Tuning a nanobody against zebrafish Band 4.1-like protein 4

The starting design is a 123-residue nanobody that lies across a strand and a neighboring helix of Band 4.1-like protein 4 (epb41l4a) from Danio rerio. All structures and binding effects described here are computed, not measured.

Target sequence: FYCEVLLLDESKLILTTQQQGIKKSTRGSVVLDYVFSHVNLAETEYFGVRYCDRSHQTFWLDPSKTLAEHKDLIATGPPYTLYFGVKFYAEDPGKLKEEITRYQFFLQVKQDVLQGRLPCAFNISAQLAALAIQSELGDYDPYKHTAGYVSEYRFVPDQKEDLEDSIEQIHKTLLGQVPAEAENNYLAIAKTLEMYGVDLHPVFGEKQAEYFLGLTPVGVVVYKNKTQVGKYFWPRITKVYFKETQFELRVLGRDCNETSFFFDAASKTACKNLWKCCVEHHTFFRMPE

Starting nanobody: ELQLVESGGGLVQAGGSLTVSCAASGFTFSDYAMGWSRQAPGKERELVAGITSGGYTYYADTVKGRFTISRDNAKNTLYLQMNSLKPEDTAMYYCAAGDEGTYVIHPSEYDYWGQGTQVTVSG

In silico complex, binder last:
């Protein structure tokens, strides 16, 4: 057994039979514990390890199953590639107890912005990128940071010169912010964005109309043509059900009447994964603190 | 045929603890979602706790922090550990089962029920 776990700082953790005794009979929790120890996390409940199948669908490694029971993972290797990341996005990352936890959230959200999963308007993009530069480079220094220095870094998917100029001007205003402070300020802004912590799943409605279900810290959001067309908070969700490719979400309205929404996933595997992720979100965000 | 048989009910003092069990037969237990519901005299049946086929648990607000649902797939048995019991917890407790895809808050959505075990909390 040979796998690479890609971490959020772009480094790798190599796990093998020879070094850690990892076998196909090993449970996912053991792999997770190696990763959590490596990055020094105590607040591990927010995090997981994911993998991609040959069809580019993503799944979370199940801590209670053996690696052999992850059939779509086993089919991809050896070698195997795993991705460490935030599974459950805290509504307020500033309330996370440990700085190392907030740092990992910062790295994840920075990646979400860079890869376009967390869209930002121009002004917000400039603020976030300036805070990321402050964390990485420290205070603006005209002897180190010559004209065009921002262009050496990537913060957003479509990074043009006018954005880079704005980033530089904001960086000059951040003198004295230490890395942890800049990272916390980054998260304080990012948590307010619409797509913060949204796990999107493609589904089909009536007449095979395309929708996305977004699993979020507050509930399930339904999107059509990138527009929110429904939002159902976790406390109002009374049923999450799947059979074959059909997914059912039942919600309790303010009038105490229940309404069921039905969607089809592209495959049985996609449907079960959507269901599992939805149940996991409901369980996590309904737990007493 | 699918059968659910509850046991372990009884009389207990307020503040006390009790465990109820549900023995299941006639189906592949590990493929089913399981739950506990309860019904007090003159009241509607309400969900107490549920556990999915994959082991994810959820609880009614009235029992969170006091009750724990668990399952032993090797013994085909569902458990409910009830701590810090109150007189309001007095009810007939029913075991319930639904197919693999079931995650529900309302008891009417389960396909199968047991006959119940009485829990009475005095004082």
């Amino acid at each position: 057994f040979y796998c690479e776990v890609l971490l959020l700082d772009e480094s790798k953790l190599i796990l093998t039979t020879q070094q850690q005794g990892i076998k196909k009979s090993t449970r996912g929790s053991v792999v997770l514990d190696y990763v959590f120890s490596h990055v020094n996390l105590a607040e591990t409940e927010y995090f997981g390890v994911r993998y991609c199948d040959r069809s580019h669908q993503t799944f979370w490694l199940d801590p209670s199953k053996t690696l052999a029971e992850h059939k779509d993972l086993i089919a991809t290797g050896p070698p195997y590639t795993l991705y460490f990341g935030v599974k459950f996005y805290a509504e307020d990352p500033g309330k996370l107890k440990e700085e190392i936890t907030r740092y990992q959230f910062f790295l994840q959200v920075k990646q979400d912005v860079l890869q376009g999963r967390l869209p930002c308007a121009f002004n917000i993009s400039a603020q976030l990128a300036a805070l990321a530069i402050q964390s990485e480079l420290g205070d603006y220094d005209p002897y180190k940071h010559t004209a065009g220095y921002v262009s050496e870094y990537r913060f957003v998917p479509d990074q043009k010169e006018d954005l880079e100029d704005s980033i530089e001007q904001i960086h000059k205003t951040l003198l004295g912010q230490v890395p942890a402070e800049a990272e916390n300020n980054y998260l304080a802004i990012a948590k307010t964005l619409e797509m913060y912590g949204v796990d999107l799943h493609p589904v089909f409605g009536e007449k095979q109309a395309e929708y996305f279900l977004g699993l979020t810290p507050v509930g399930v959001v339904v999107y059509k043509n990138k527009t929110q067309v429904g939002k159902y908070f976790w406390p109002r969700i009374t049923k999450v059900y799947f059979k074959e490719t059909q997914f059912e979400l039942r919600v309790l309205g303010r009038d105490c009447n229940e309404t069921s929404f039905f969607f089809d996933a592209a495959s049985k595997t996609a449907c079960k994964n959507l269901w599992k992720c939805c149940v996991e979100h409901h369980t996590f965000f309904r737990m007493p603190e | 045929e699918l059968q659910l048989v509850e046991s372990g009910g009884g009389l207990v003092q307020a503040g006390g603890s009790l465990t109820v069990s549900c023995a299941a037969s006639g189906f592949t237990f590990s493929d089913y979602a399981m739950g506990w519901s309860r019904q007090a005299p003159g009241k509607e049946r309400e969900l107490v706790a549920g556990i999915t086929s994959g082991g994810y648990t959820y609880y009614a607000d009235t029992v969170k922090g006091r009750f724990t649902i668990s399952r032993d797939n090797a013994k085909n048995t569902l458990y409910l550990q009830m701590n810090s019991l109150k007189p309001e917890d007095t009810a007939m407790y029913y075991c319930a089962a639904g197919d693999e895809g079931t995650y529900v808050i309302h008891p009417s959505e389960y396909d199968y029920w047991g006959q119940g075990t009485q829990v009475t909390v005095s004082g």

Numbering is sequential along each chain and follows no antibody scheme. Residues above 200 are the target's, and lower numbers are the binder's unless stated otherwise.

CDR3 runs along the target strand, where G101, Y103 and I105 form backbone hydrogen bonds with F242, V240 and T238, respectively. Y103 also reaches V279, H282 and T283 on the helix. Acidic residues flank this core: D99 hydrogen bonds to Y241, E100 forms a salt bridge with K272, and E109 pairs with K239 and R250. From CDR2, T52 rests on W275, and Y56 on V279 and E280. This design is the current lead until a variant improves on it.

The first variant is G101I/I105H. G101 bonds through its backbone to F242 and W275, while I105 both bonds to and leans on T238. The variant is predicted to bind far worse and is dropped. The model cannot place it reliably on the target. Bulk at 101 or a more polar ring at 105 may upset the strand pairing, but the two effects cannot be separated.

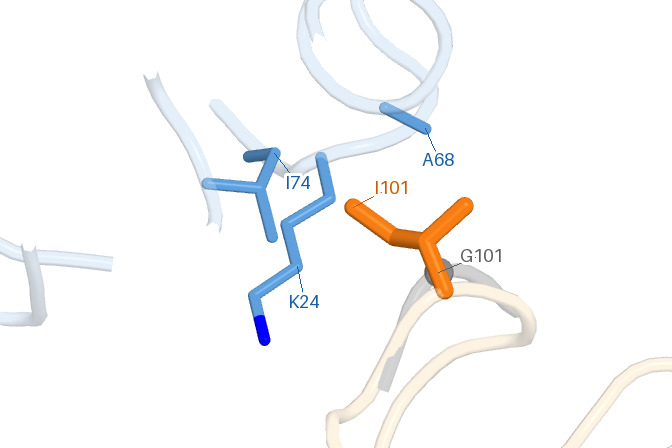
G101I with the old binder laid onto the new pose, showing the old residue in gray, the new one in orange, and target K24, A68 and I74 in blue. Here and below, any dashes link polar atoms that lie close in one sampled model; the text goes by what most predictions agree on, which may be fewer bonds.

D31Y/V104T/S108D alters V104, which lies against K239, and two residues without lasting target contact, D31 in CDR1 and S108 in CDR3. Per the model, binding moves sharply downward, so the starting design stays. Again no dependable pose emerges, leaving no contacts to show which change is responsible.

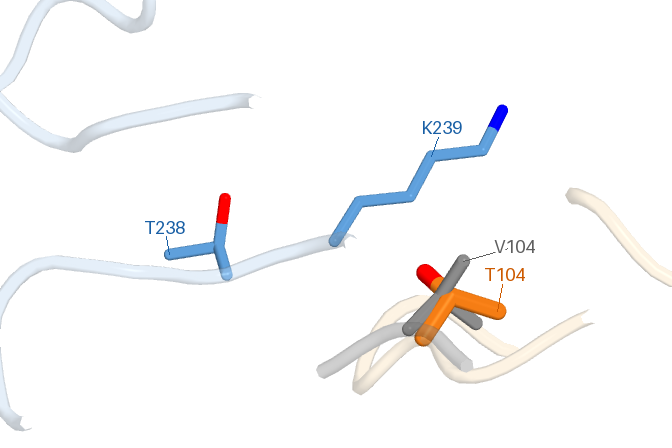
V104T beside target T238 and K239.

V104T/S108E again replaces the valine resting on K239 and the unengaged serine. The binder bearing these changes is predicted to stick far better and becomes the current lead. T104 keeps the K239 contact and adds a hydrogen bond to the T238 backbone, while H106 gains one to E258. E108 finds no stable partner. Threonine offers a hydroxyl on a valine-like shape, which plausibly suits this strand, though neither change is tested alone. Since V104T appears in both variants, the previous loss more likely involves D31Y or S108D.

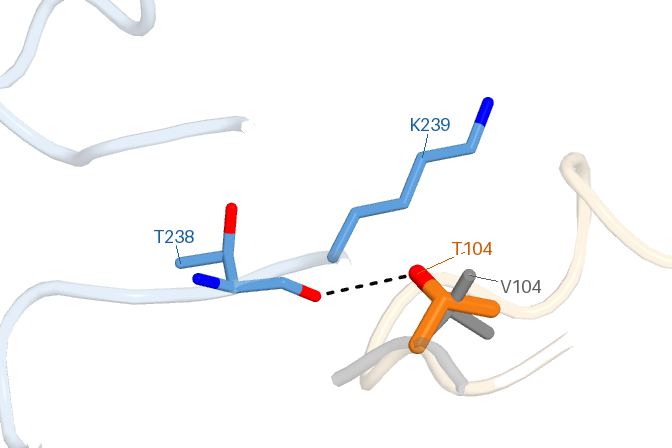
V104T with target T238 and K239.

E109Q removes the charge that pairs with K239 and R250. Carrying it, the nanobody is expected to be a weaker binder than the current lead, so E109 stays. Q109 hydrogen bonds to K239 and touches Y241, but its salt bridges are gone. New links from Y58 to R286 and from D99 to K243 do not make up the loss. Because glutamine is close to glutamate in size, the charge is probably what matters.

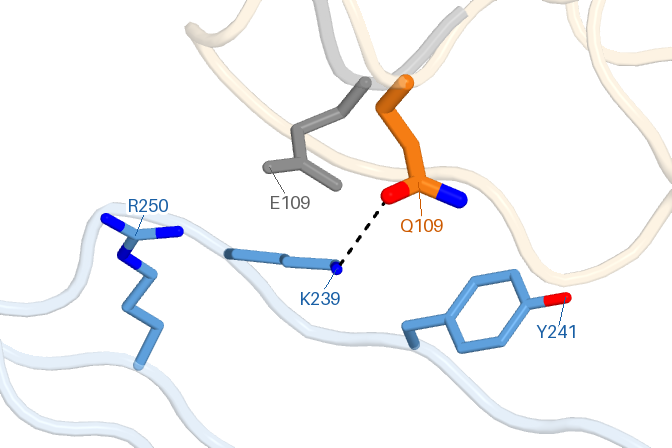
E109Q among target K239, Y241 and R250.

G54S/E108D changes a CDR2 glycine and a CDR3 glutamate, neither in steady contact with the target. The variant is predicted to bind about as well and is not kept. S54 only grazes K276 and D108 remains unengaged, so the interface apparently gains and loses little.

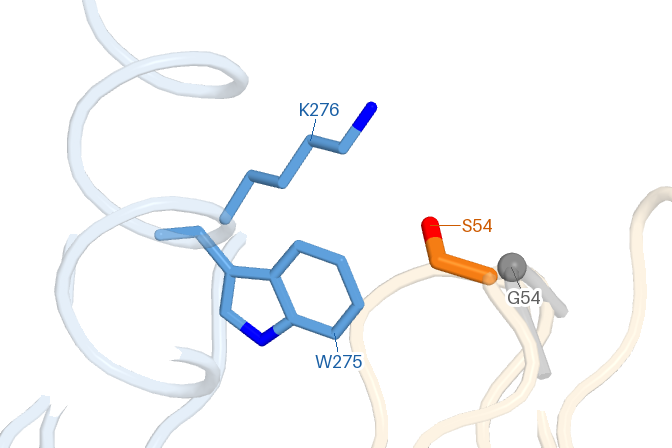
G54S near target W275 and K276.

K64S/E108D combines the same shortening at 108 with a change to framework K64, which brushes R286, M287 and P288. Per the model, binding moves neither up nor down, and the current lead stands. Neither new residue holds a contact, and Y58 comes away from H282. These peripheral contacts seem to contribute little.

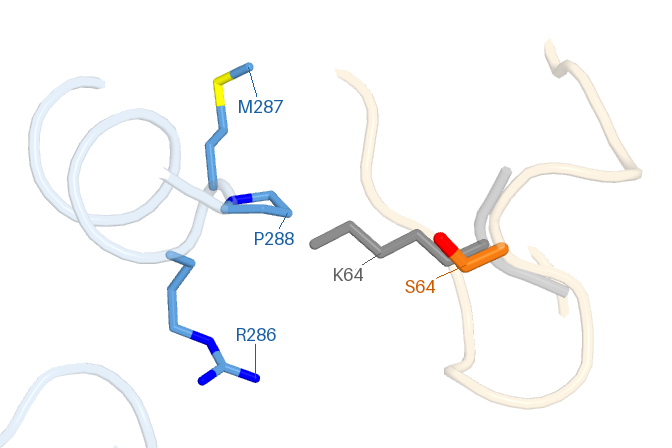
Binder K64S near target R286, M287 and P288.

G54S/I105V changes the unengaged glycine and trims the isoleucine that sits on T238. This binder is predicted to stick as well as the current lead, which stays. V105 preserves both the packing and the backbone bond, suggesting that a smaller branched side chain is enough. S54 has no lasting contact. Elsewhere, Y56 meets K276 and K64 pairs with E289, while G101 loses its bond to F242.

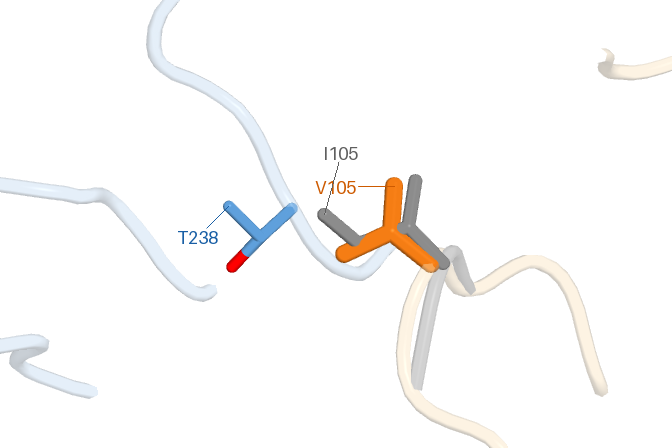
I105V against target T238.

G54R/E108D puts a long, positive side chain at 54 and a shorter acid at 108, where neither old residue has a steady partner. The result is expected to be a far weaker binder and is discarded. Neither new residue settles on the target, and Y58 leaves H282. Since E108D appears in two neutral variants, arginine is the likely cause. The contacts do not show why, but repulsion from nearby K276 is plausible.

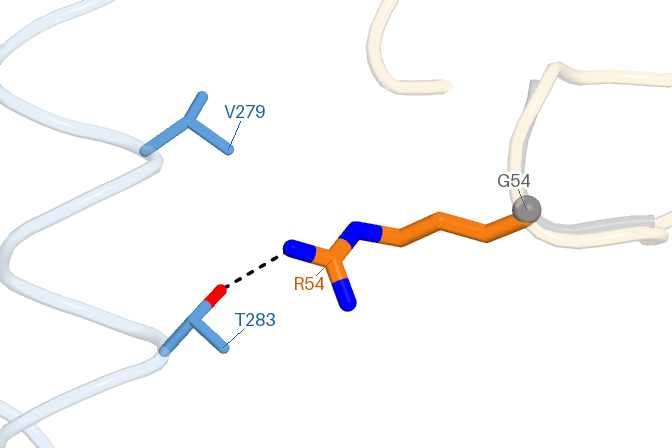
G54R with the old binder laid onto the new pose, showing target V279 and T283.

G54E places an acid at the same unengaged position, with no other change. The variant is predicted to bind slightly better and becomes the current lead. E54 forms salt bridges with the target's K65, K272 and K276 and lies against W275. A positive patch here would explain why glutamate helps, serine seems neutral and arginine seems harmful. The gain may be small because the target's D62, also negative, is close by, and because Y58 loses its contact with H282.

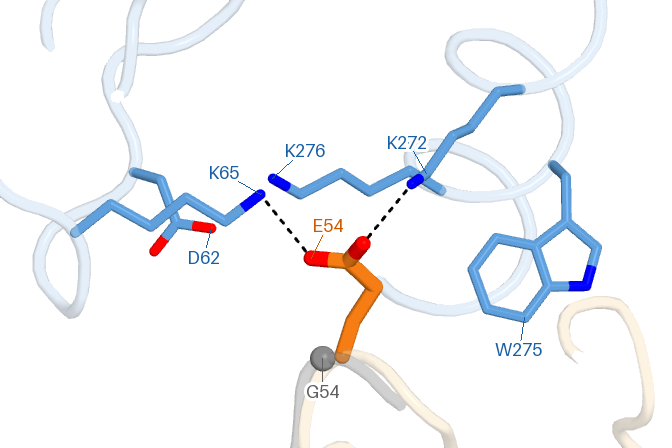
G54E among target D62, K65, K272, W275 and K276.

In G50Y/Y56A/K64S, the old G50 has no stable contact, Y56 covers K276, V279 and E280 and hydrogen bonds to E280, and K64 rests on P288 near the like-charged R286. Per the model, binding moves slightly downward, and the changes are not kept. A56 only skims V279 and T283, Y50 and S64 find no partners, and T104 loses its bond to T238. Removing the ring at 56 or adding one at 50 could each account for the dip.

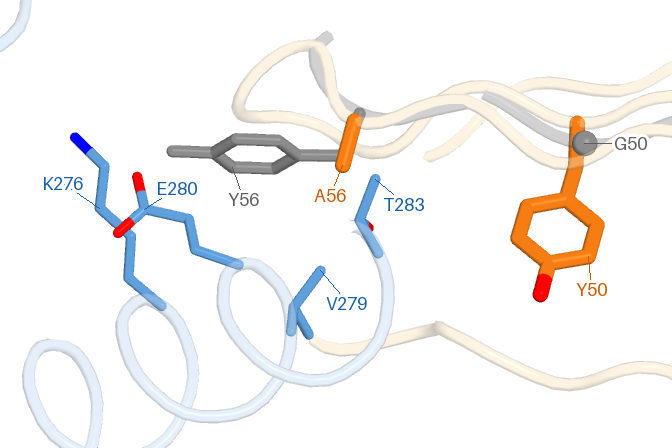
Y56A and G50Y with target K276, V279, E280 and T283.

G50A/E54S adds a methyl group at the unengaged position 50 and replaces the glutamate that meets the lysine patch and W275. This binder is predicted to stick worse than the current lead and is set aside. A50 makes no lasting contact, and S54 merely brushes the target's D62, S64 and K276. Y56 and E100 gain some packing, while H106 loses its packing on E258. The lost salt bridges are the likeliest cause, although G50A may contribute.

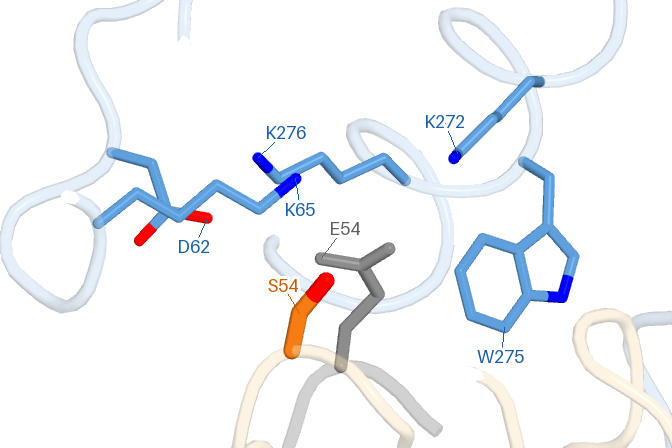
E54S among target D62, K65, K272, W275 and K276.

G50M/G55R/Y56A/K64S replaces two glycines without steady contacts, the tyrosine lying on the helix, and the lysine near R286 and P288. Carrying these changes, the nanobody is expected to be a stronger binder, and it becomes the current lead. The new side chains touch little: R55 grazes the target's S64, A56 skims V279 and T283, and the binder's M50 and S64 are unengaged. Elsewhere, E54 gains packing on K272, while R286 gains a hydrogen bond with the Y59 backbone and a salt bridge with D61. Removing K64 may make R286 easier to approach. However, Y56A and K64S also appear in a slightly worse variant, so the difference probably lies with M50, R55 or both.

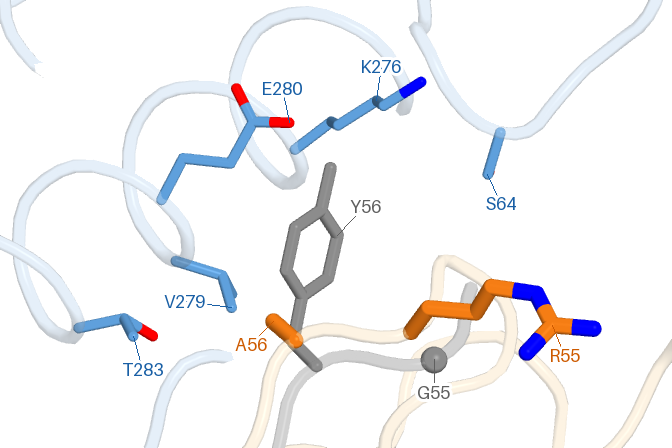
Y56A and G55R with target S64, K276, V279, E280 and T283.

A56V/E108D enlarges the alanine that skims V279 and T283 and shortens the unengaged acid. The variant is predicted to bind about as well, so the current lead stays. V56 sits against V279, E280 and T283, and D108 still has no partner. The binder's S64 and G65 also reach M287 and E289, respectively. Added contacts do not necessarily improve predicted binding.

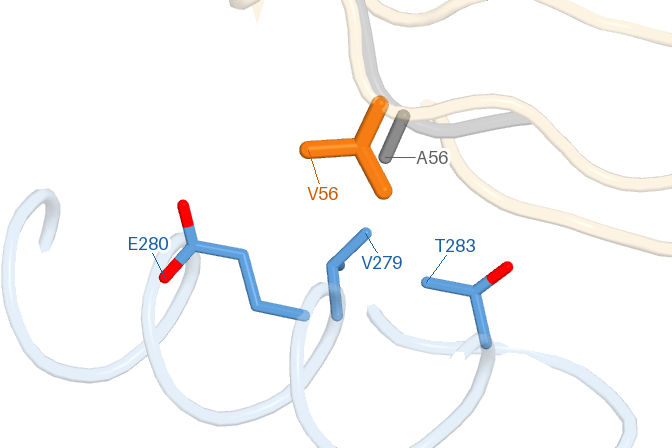
A56V beside target V279, E280 and T283.

R55G/A97K removes the arginine that grazes the target's S64 and replaces an unengaged alanine at the base of CDR3. Per the model, binding moves slightly downward, and neither change is kept. G55 and K97 hold no contacts. Y103 gains a hydrogen bond to T283, but E54 loses its packing on K272, and the backbone bonds from Y59 to R286 and from I105 to T238 disappear. Either change may act indirectly by shifting the loops.

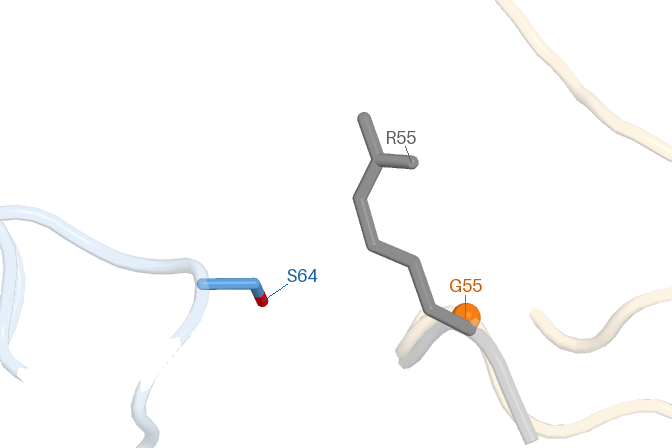
R55G near target S64.

The best design overall carries G50M/G54E/G55R/Y56A/K64S/V104T/S108E. It is predicted to bind far better than the start, and its interface is modelled with confidence.

Final nanobody: ELQLVESGGGLVQAGGSLTVSCAASGFTFSDYAMGWSRQAPGKERELVAMITSERATYYADTVSGRFTISRDNAKNTLYLQMNSLKPEDTAMYYCAAGDEGTYTIHPEEYDYWGQGTQVTVSG

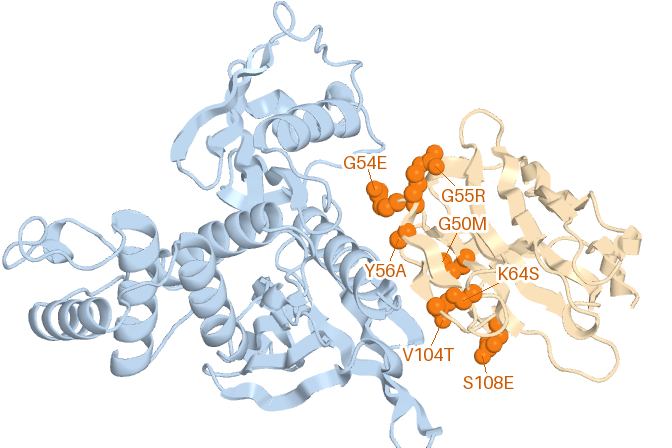
The final complex, with the target in pale blue, the binder in pale orange, and side chains that differ from the start as orange spheres.

The predictions favor a CDR3 that pairs with the target strand from T238 to F242. That means keeping glycine at 101, the tyrosine at 103 that spans strand and helix, and isoleucine or valine at 105. Threonine at 104, together with glutamate at 108, accompanies the largest gain. Around this core, they favor acids facing the target's basic residues, most clearly E109 at K239 and R250, and more modestly E54 at the lysine patch. E100 at K272 and D61 at R286 fit the same pattern but are untested, as are the contacts of T52, D99 and H106.

Position 56 does not appear to need a large side chain, 64 tolerates serine, and 108 seems to accept either acid. The predictions argue against neutralizing 109 and, with less certainty because the changes come in groups, against a positive charge at 54, tyrosine at 31, and the combination of isoleucine at 101 with histidine at 105.